Scientist: The target is membrane-anchored ubiquitin-fold protein 2 from Oryza sativa subsp. japonica: MASGGGGGGGMEAVEVRFRLDDGSDIGPSMHDQATTVTALKEFVLARWPQGKEIAPRTVNDVTIINAGQVLENNRTLAESRNLAAESPEGPITMHVVVRRSRPERRVKQPPKARPPERIGCGC

The starting minibinder is: GHLSAGERERIMERRRRRAMRIIMRYYREARRLIKSPEAKAELASLLATAMYRLYEQGEDPEEVVRRFRRMVRRFLRRVRAREKAKAEAAAASQ

Structure prediction before any mutation:
Amino acid sequence: MASGGGGGGGMEAVEVRFRLDDGSDIGPSMHDQATTVTALKEFVLARWPQGKEIAPRTVNDVTIINAGQVLENNRTLAESRNLAAESPEGPITMHVVVRRSRPERRVKQPPKARPPERIGCGC
Amino acid sequence: GHLSAGERERIMERRRRRAMRIIMRYYREARRLIKSPEAKAELASLLATAMYRLYEQGEDPEEVVRRFRRMVRRFLRRVRAREKAKAEAAAASQ
């Protein structure tokens, strides 16, 4: 008579790459699927590269997007995956958006009253 | 100009709609150039990023467009590089 004690949260950790606005990456790195989105944001915050124009100060400044969806803090990585959209071989690529402080003044030059069809392009 | 608050909001909303039309045009063009589900998912994330910046964070619409174009260019370059590397690996194994 065998008792079914198969509950070892033994799902294999998954590899995640966090892609930043400038095209650079944090990771890839391995994460337990039970990891919360809040913890993923803490990971991104702790490994934020030096010298970037904008850097998050707290978890609340970090937004993670996966497969077109904004991730919710109270969900796990497992709950935030879109398996149909994943490569079987590669890391999951997630995108990071950092909260920007809106400047009280935009640019030194005011925007043109009517934007051109090709925005600022000399082509 | 002496624009009312309502008029300024209407102008901003028109700028956002124009920005979204440009973003969607570029998105659709890029989507035609990719095949894999993971590449399509990444492109969808780039679009979601732009929409979030535009509507949730209220960023300057023209700046959001410029950033989206740059991100898509980098994305397509990465997809092309991966496909080239795959083709070179296949040729080397013959």

Colleague: Every structure and binding outcome here is computed, not measured.

Scientist: The first mutant changes the binder's R to Y at position 67, in helix 3, where the arginine lies near the like charge of target R100. Does this sacrifice binding strength?

Colleague: No, predicted strength is preserved. The pose shifts and Y67 hydrogen-bonds to target D21, while binder R78 loses its bond to the target's G23 backbone. These effects may cancel. The starting design remains the reference, on which the next mutant is built.

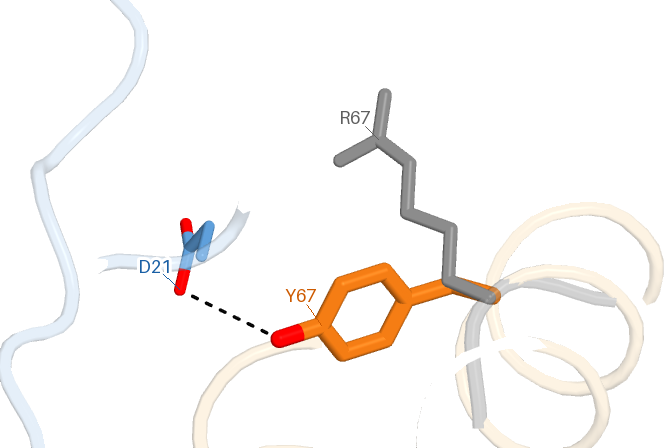
R to Y at position 67 near target D21, with the old binder overlaid on the new pose, the old side chain gray, the new orange and target residues blue. Throughout, dashed lines are the polar contacts of just the one model drawn; the text counts only contacts that most of the models share.

Scientist: Next come A to Q at position 41, A to L at 48 and R to L at 53 in helix 2, plus E to W at loop position 59. On the target, A67 meets the first, I65 and G68 the second, D21 and V97 the third, and R100 the fourth. Is this harmful or helpful to the complex?

Colleague: Very harmful, by prediction, so the reference stays. L48 adds target Q69 and V70, but position 53 loses its salt bridge to target D21, and binder Y52 leaves target V97. Extra bulk may disturb the fit, though no single change can be blamed.

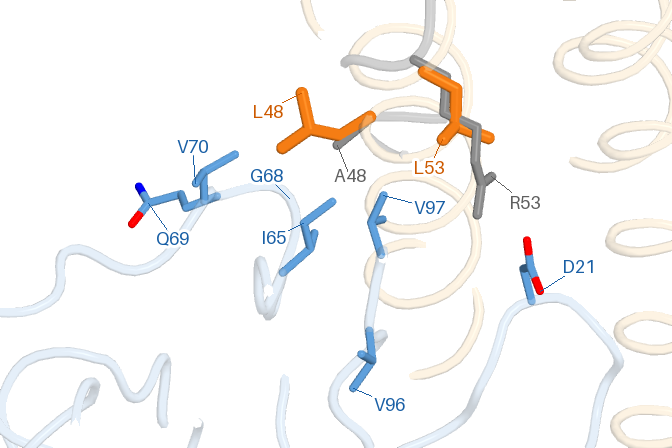
A to L at position 48 and R to L at 53, with target D21, I65, G68, Q69, V70 and V97.

Scientist: Take S to H at position 45, L to S at 46 and R to Q at 78. S45 hydrogen-bonds to the target backbone at A67 and G68, S45 and L46 touch target H95, and R78 meets target R19 and G23. Would you expect this to help engagement?

Colleague: No, it should greatly hinder it, and the changes are dropped. No reliable bound arrangement emerges. Possibly histidine cannot fit where the small serine approaches the backbone.

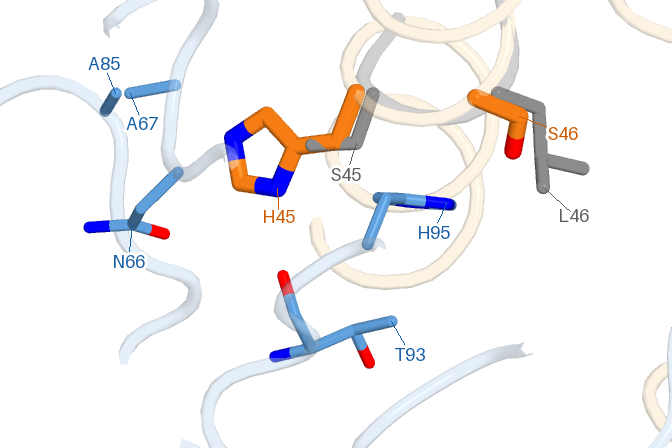
S to H at position 45 and L to S at 46, overlaid near target N66, A67, T93 and H95.

Scientist: Now E to K at position 38, M to S at 51, Q to L at 57 and R to E at 67. E38 touches target S87, M51 has no steady partner, Q57 grazes target V97 through R100, and R67 sits near that same R100. Is this an improvement?

Colleague: No, a large predicted regression, so we keep the reference. The binder cannot be placed with confidence, leaving no contacts to explain why.

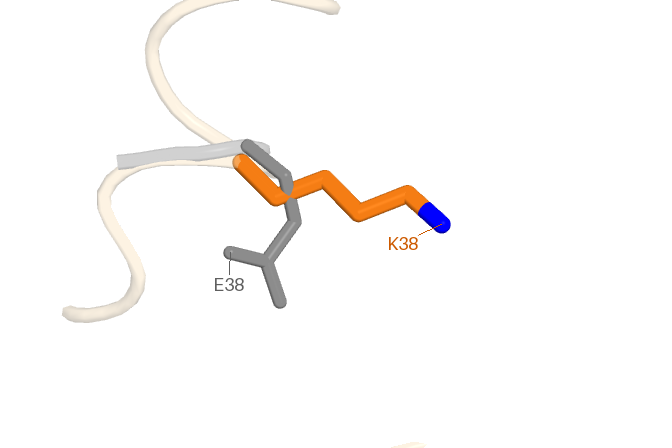
E to K at position 38, overlaid, with no target residue close enough to draw.

Scientist: What about Y to F at position 52, in helix 2? The tyrosine rests against target T63 and V97 and hydrogen-bonds to T63. Does that sacrifice strength?

Colleague: No, predicted strength improves, and this becomes the reference. F52 keeps both packing contacts without the hydrogen bond. Burying a hydroxyl means stripping away its water, which may cost more than that bond repays.

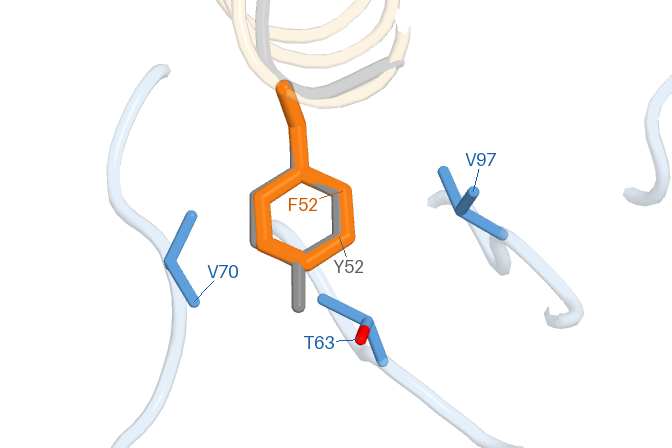
Y to F at position 52, with target T63, V70 and V97.

Scientist: Consider E to Q at position 42, also in helix 2. In this reference, the glutamate only brushes target T93. Harmful or helpful?

Colleague: Severely harmful in the prediction, and it is discarded. There is no dependable pose. E42 pairs with target R19 in the starting design, so charge might matter, but its faint contact here doesn't explain the loss.

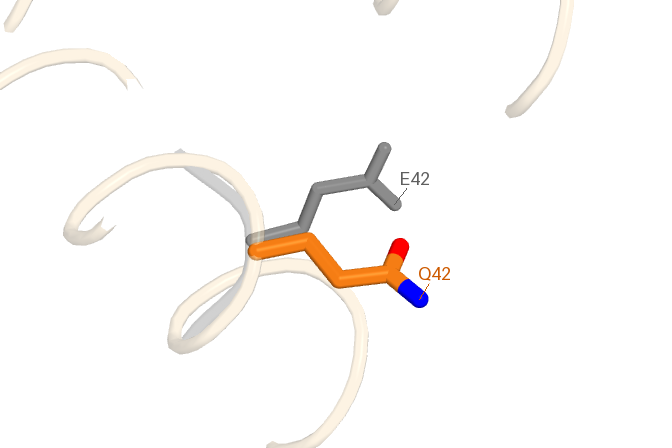
E to Q at position 42, overlaid, with no target residue within drawing range.

Scientist: Suppose we change E to I at position 38, and A to I at both 41 and 44. E38 touches target S87, A41 touches target A67, and A44 skims target A67 and G68. Would you expect that to help?

Colleague: No, it should hinder engagement, so the reference stands. I38 and I41 reach target A85, but the pose shifts and binder A48 loses target I65. The branched side chains may push the helix out of place.

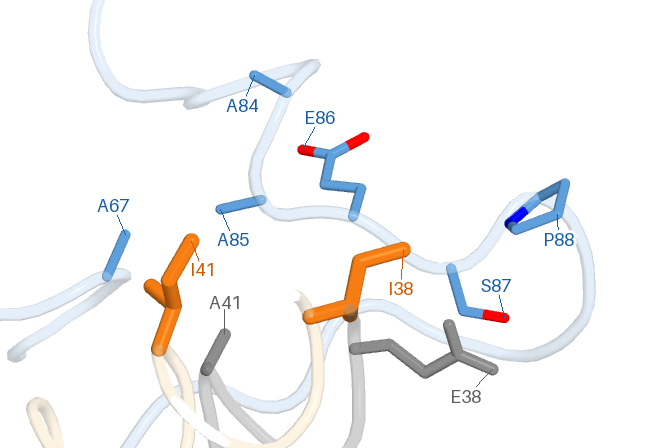
E to I at position 38 and A to I at 41, with target A67 and A84 through P88.

Scientist: Next are L to N at position 46, R to L at 53, R to Q at 67 and R to N at 78. Their target neighbors are, respectively, H95; D21 and V97; R100; and R19 and G23. Does this mutant improve binding?

Colleague: No, predicted binding is neither better nor worse, and the reference is unchanged. L53 keeps target V97 but loses the D21 salt bridge, and the other three make only glancing contact. New salt bridges from binder E59 to target R100 and R102, and from binder E63 to R102, may compensate.

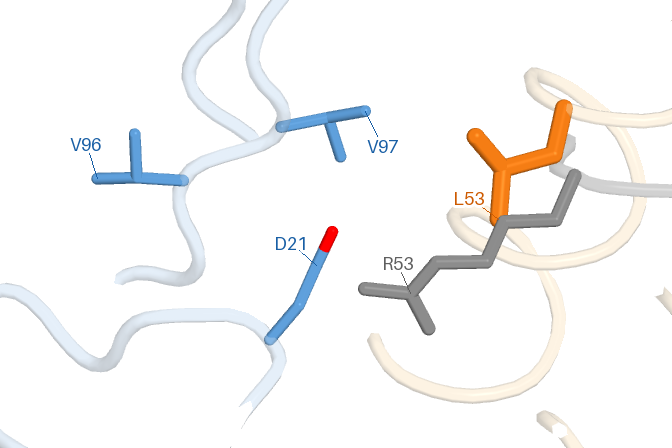
R to L at position 53, with target D21, V96 and V97.

Scientist: Then E to A at position 38, Q to N at 57 and R to A at 82. E38 meets target S87, Q57 in helix 2 grazes target V97 through R100, and R82 in helix 3 has no steady contact. Is strength sacrificed?

Colleague: No, computed strength improves, and all three changes enter the reference. A38 touches target E86 and S87, while N57 hydrogen-bonds to the target backbone at V98 and R100. In the shifted pose, binder E42 bonds to target H95 and binder E59 pairs with target R100. The shorter amide may suit that backbone, though its effect isn't isolated.

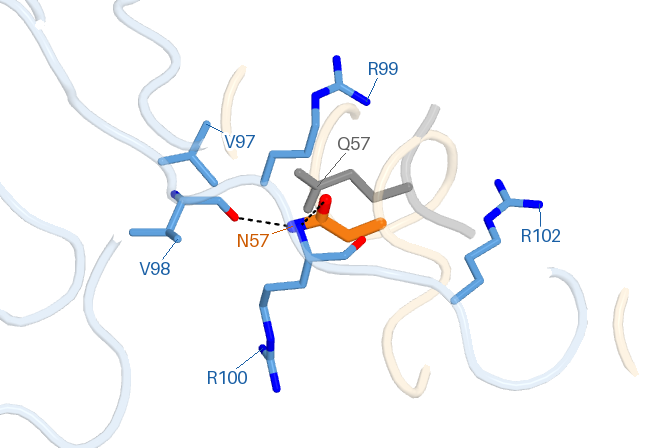
Q to N at position 57, with target V97 through R100 and R102.

Scientist: Now R to Y at position 8, E to Q at 42 and S to P at 93. Only E42 has steady contacts, with target R19, T93 and H95. Is this harmful or helpful?

Colleague: Neither; the prediction is roughly neutral, and the reference stays. Q42 keeps only target T93, while helix 1 gains target P111 and A113. Given the earlier loss with glutamine, its effect seems to depend on the rest of the binder.

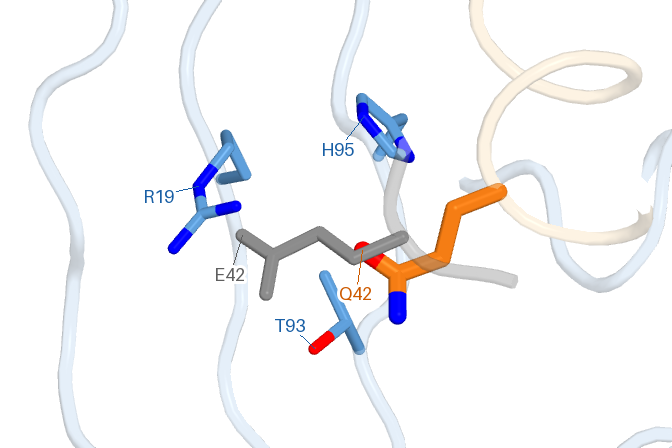
E to Q at position 42, with target R19, T93 and H95.

Scientist: Would you expect A to E at position 38 to help? The alanine lies against target E86 and S87.

Colleague: No, modelled engagement seems unaffected, so A38 stays. Glutamate touches the same pair in a shifted pose. That suggests the earlier gain owes more to N57 or A82.

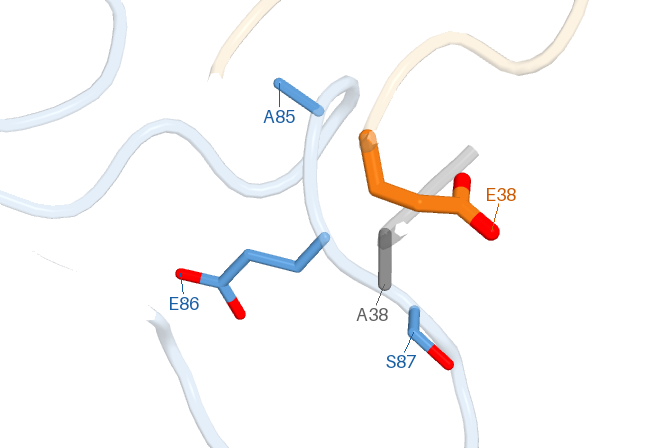
A to E at position 38, with target A85, E86 and S87.

Scientist: Take E to Q at position 42, T to I at 49, R to M at 53 and E to K at 88. E42 pairs with target R19, T49 and R53 touch target V97, R53 also pairs with target D21, and E88 has no steady partner. Is this an improvement?

Colleague: Yes, a slight predicted improvement, making it the reference. Both salt bridges go, but Q42 touches target T93 and H95, I49 spans target H95 and V97, and M53 lies against target D21 and V97. More nonpolar packing on this strand may outweigh the lost charge pairs.

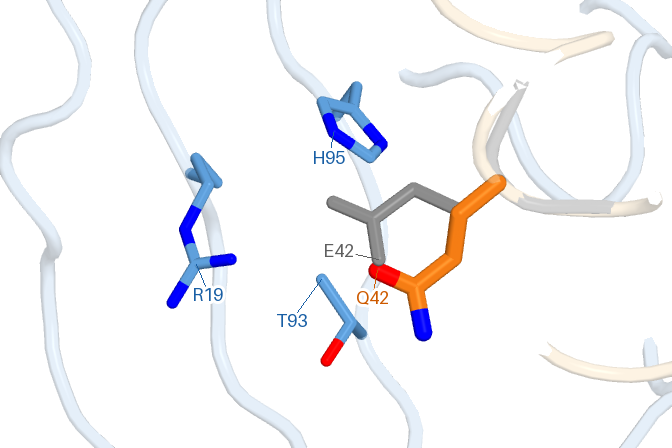
E to Q at position 42, overlaid near target R19, T93 and H95.

Scientist: Does Y to L at position 55 sacrifice strength? That helix 2 tyrosine rests on target P110.

Colleague: No, predicted strength is preserved, and the reference keeps Y55. L55 has no steady contact, while binder E9 gains a salt bridge to target R114. The proline contact appears dispensable.

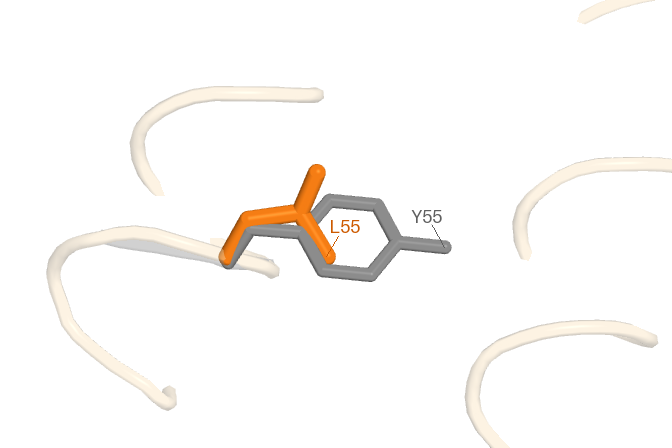
Y to L at position 55, overlaid, with no target residue near enough to show.

Scientist: Consider Y to M at position 27 and R to K at 31 in helix 1, with P to E at 37 and L to M at 47 in helix 2. Y27 touches target P116, which L47 grazes, R31 pairs with target E117, and P37 skims target A84 and A85. Harmful or helpful?

Colleague: Neither, by prediction, so none is kept. E37 still skims the same pair, and the others have no steady contacts. That target loop probably contributes little.

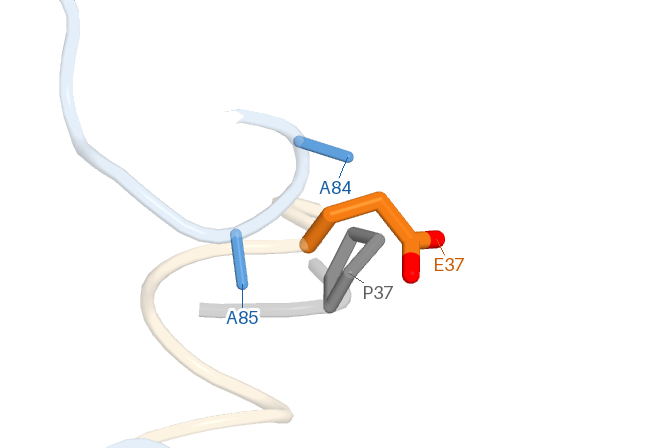
P to E at position 37, with target A84 and A85.

Scientist: Which design is best overall?

Colleague: The one carrying A38, Q42, I49, F52, M53, N57, A82 and K88. It has a confidently modelled interface and is predicted to bind far better than the start: GHLSAGERERIMERRRRRAMRIIMRYYREARRLIKSPAAKAQLASLLAIAMFMLYENGEDPEEVVRRFRRMVRRFLRRVRAAEKAKAKAAAASQ

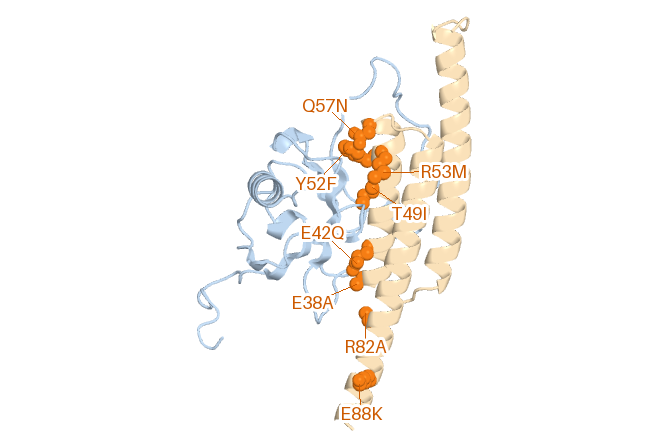
The final complex, with the target pale blue, the binder pale orange and changed side chains as orange spheres.

Scientist: So what does this target want from a binder?

Colleague: The predictions favor helix 2 lying across target I65, H95 and V97. Phenylalanine over tyrosine at binder position 52 has the clearest support. Combined changes suggest nonpolar side chains at 49 and 53, asparagine at 57 to bond to the target backbone, and small residues at 41, 45 and 48, with S45 bonding to target A67 and G68. Binder E59 complements target R100, while helix 3 covers target D21 through G23.

They disfavor combinations that add bulk near target A67 and G68. Removing the charge at binder position 42 calls for caution, since it is tolerated only alongside other changes.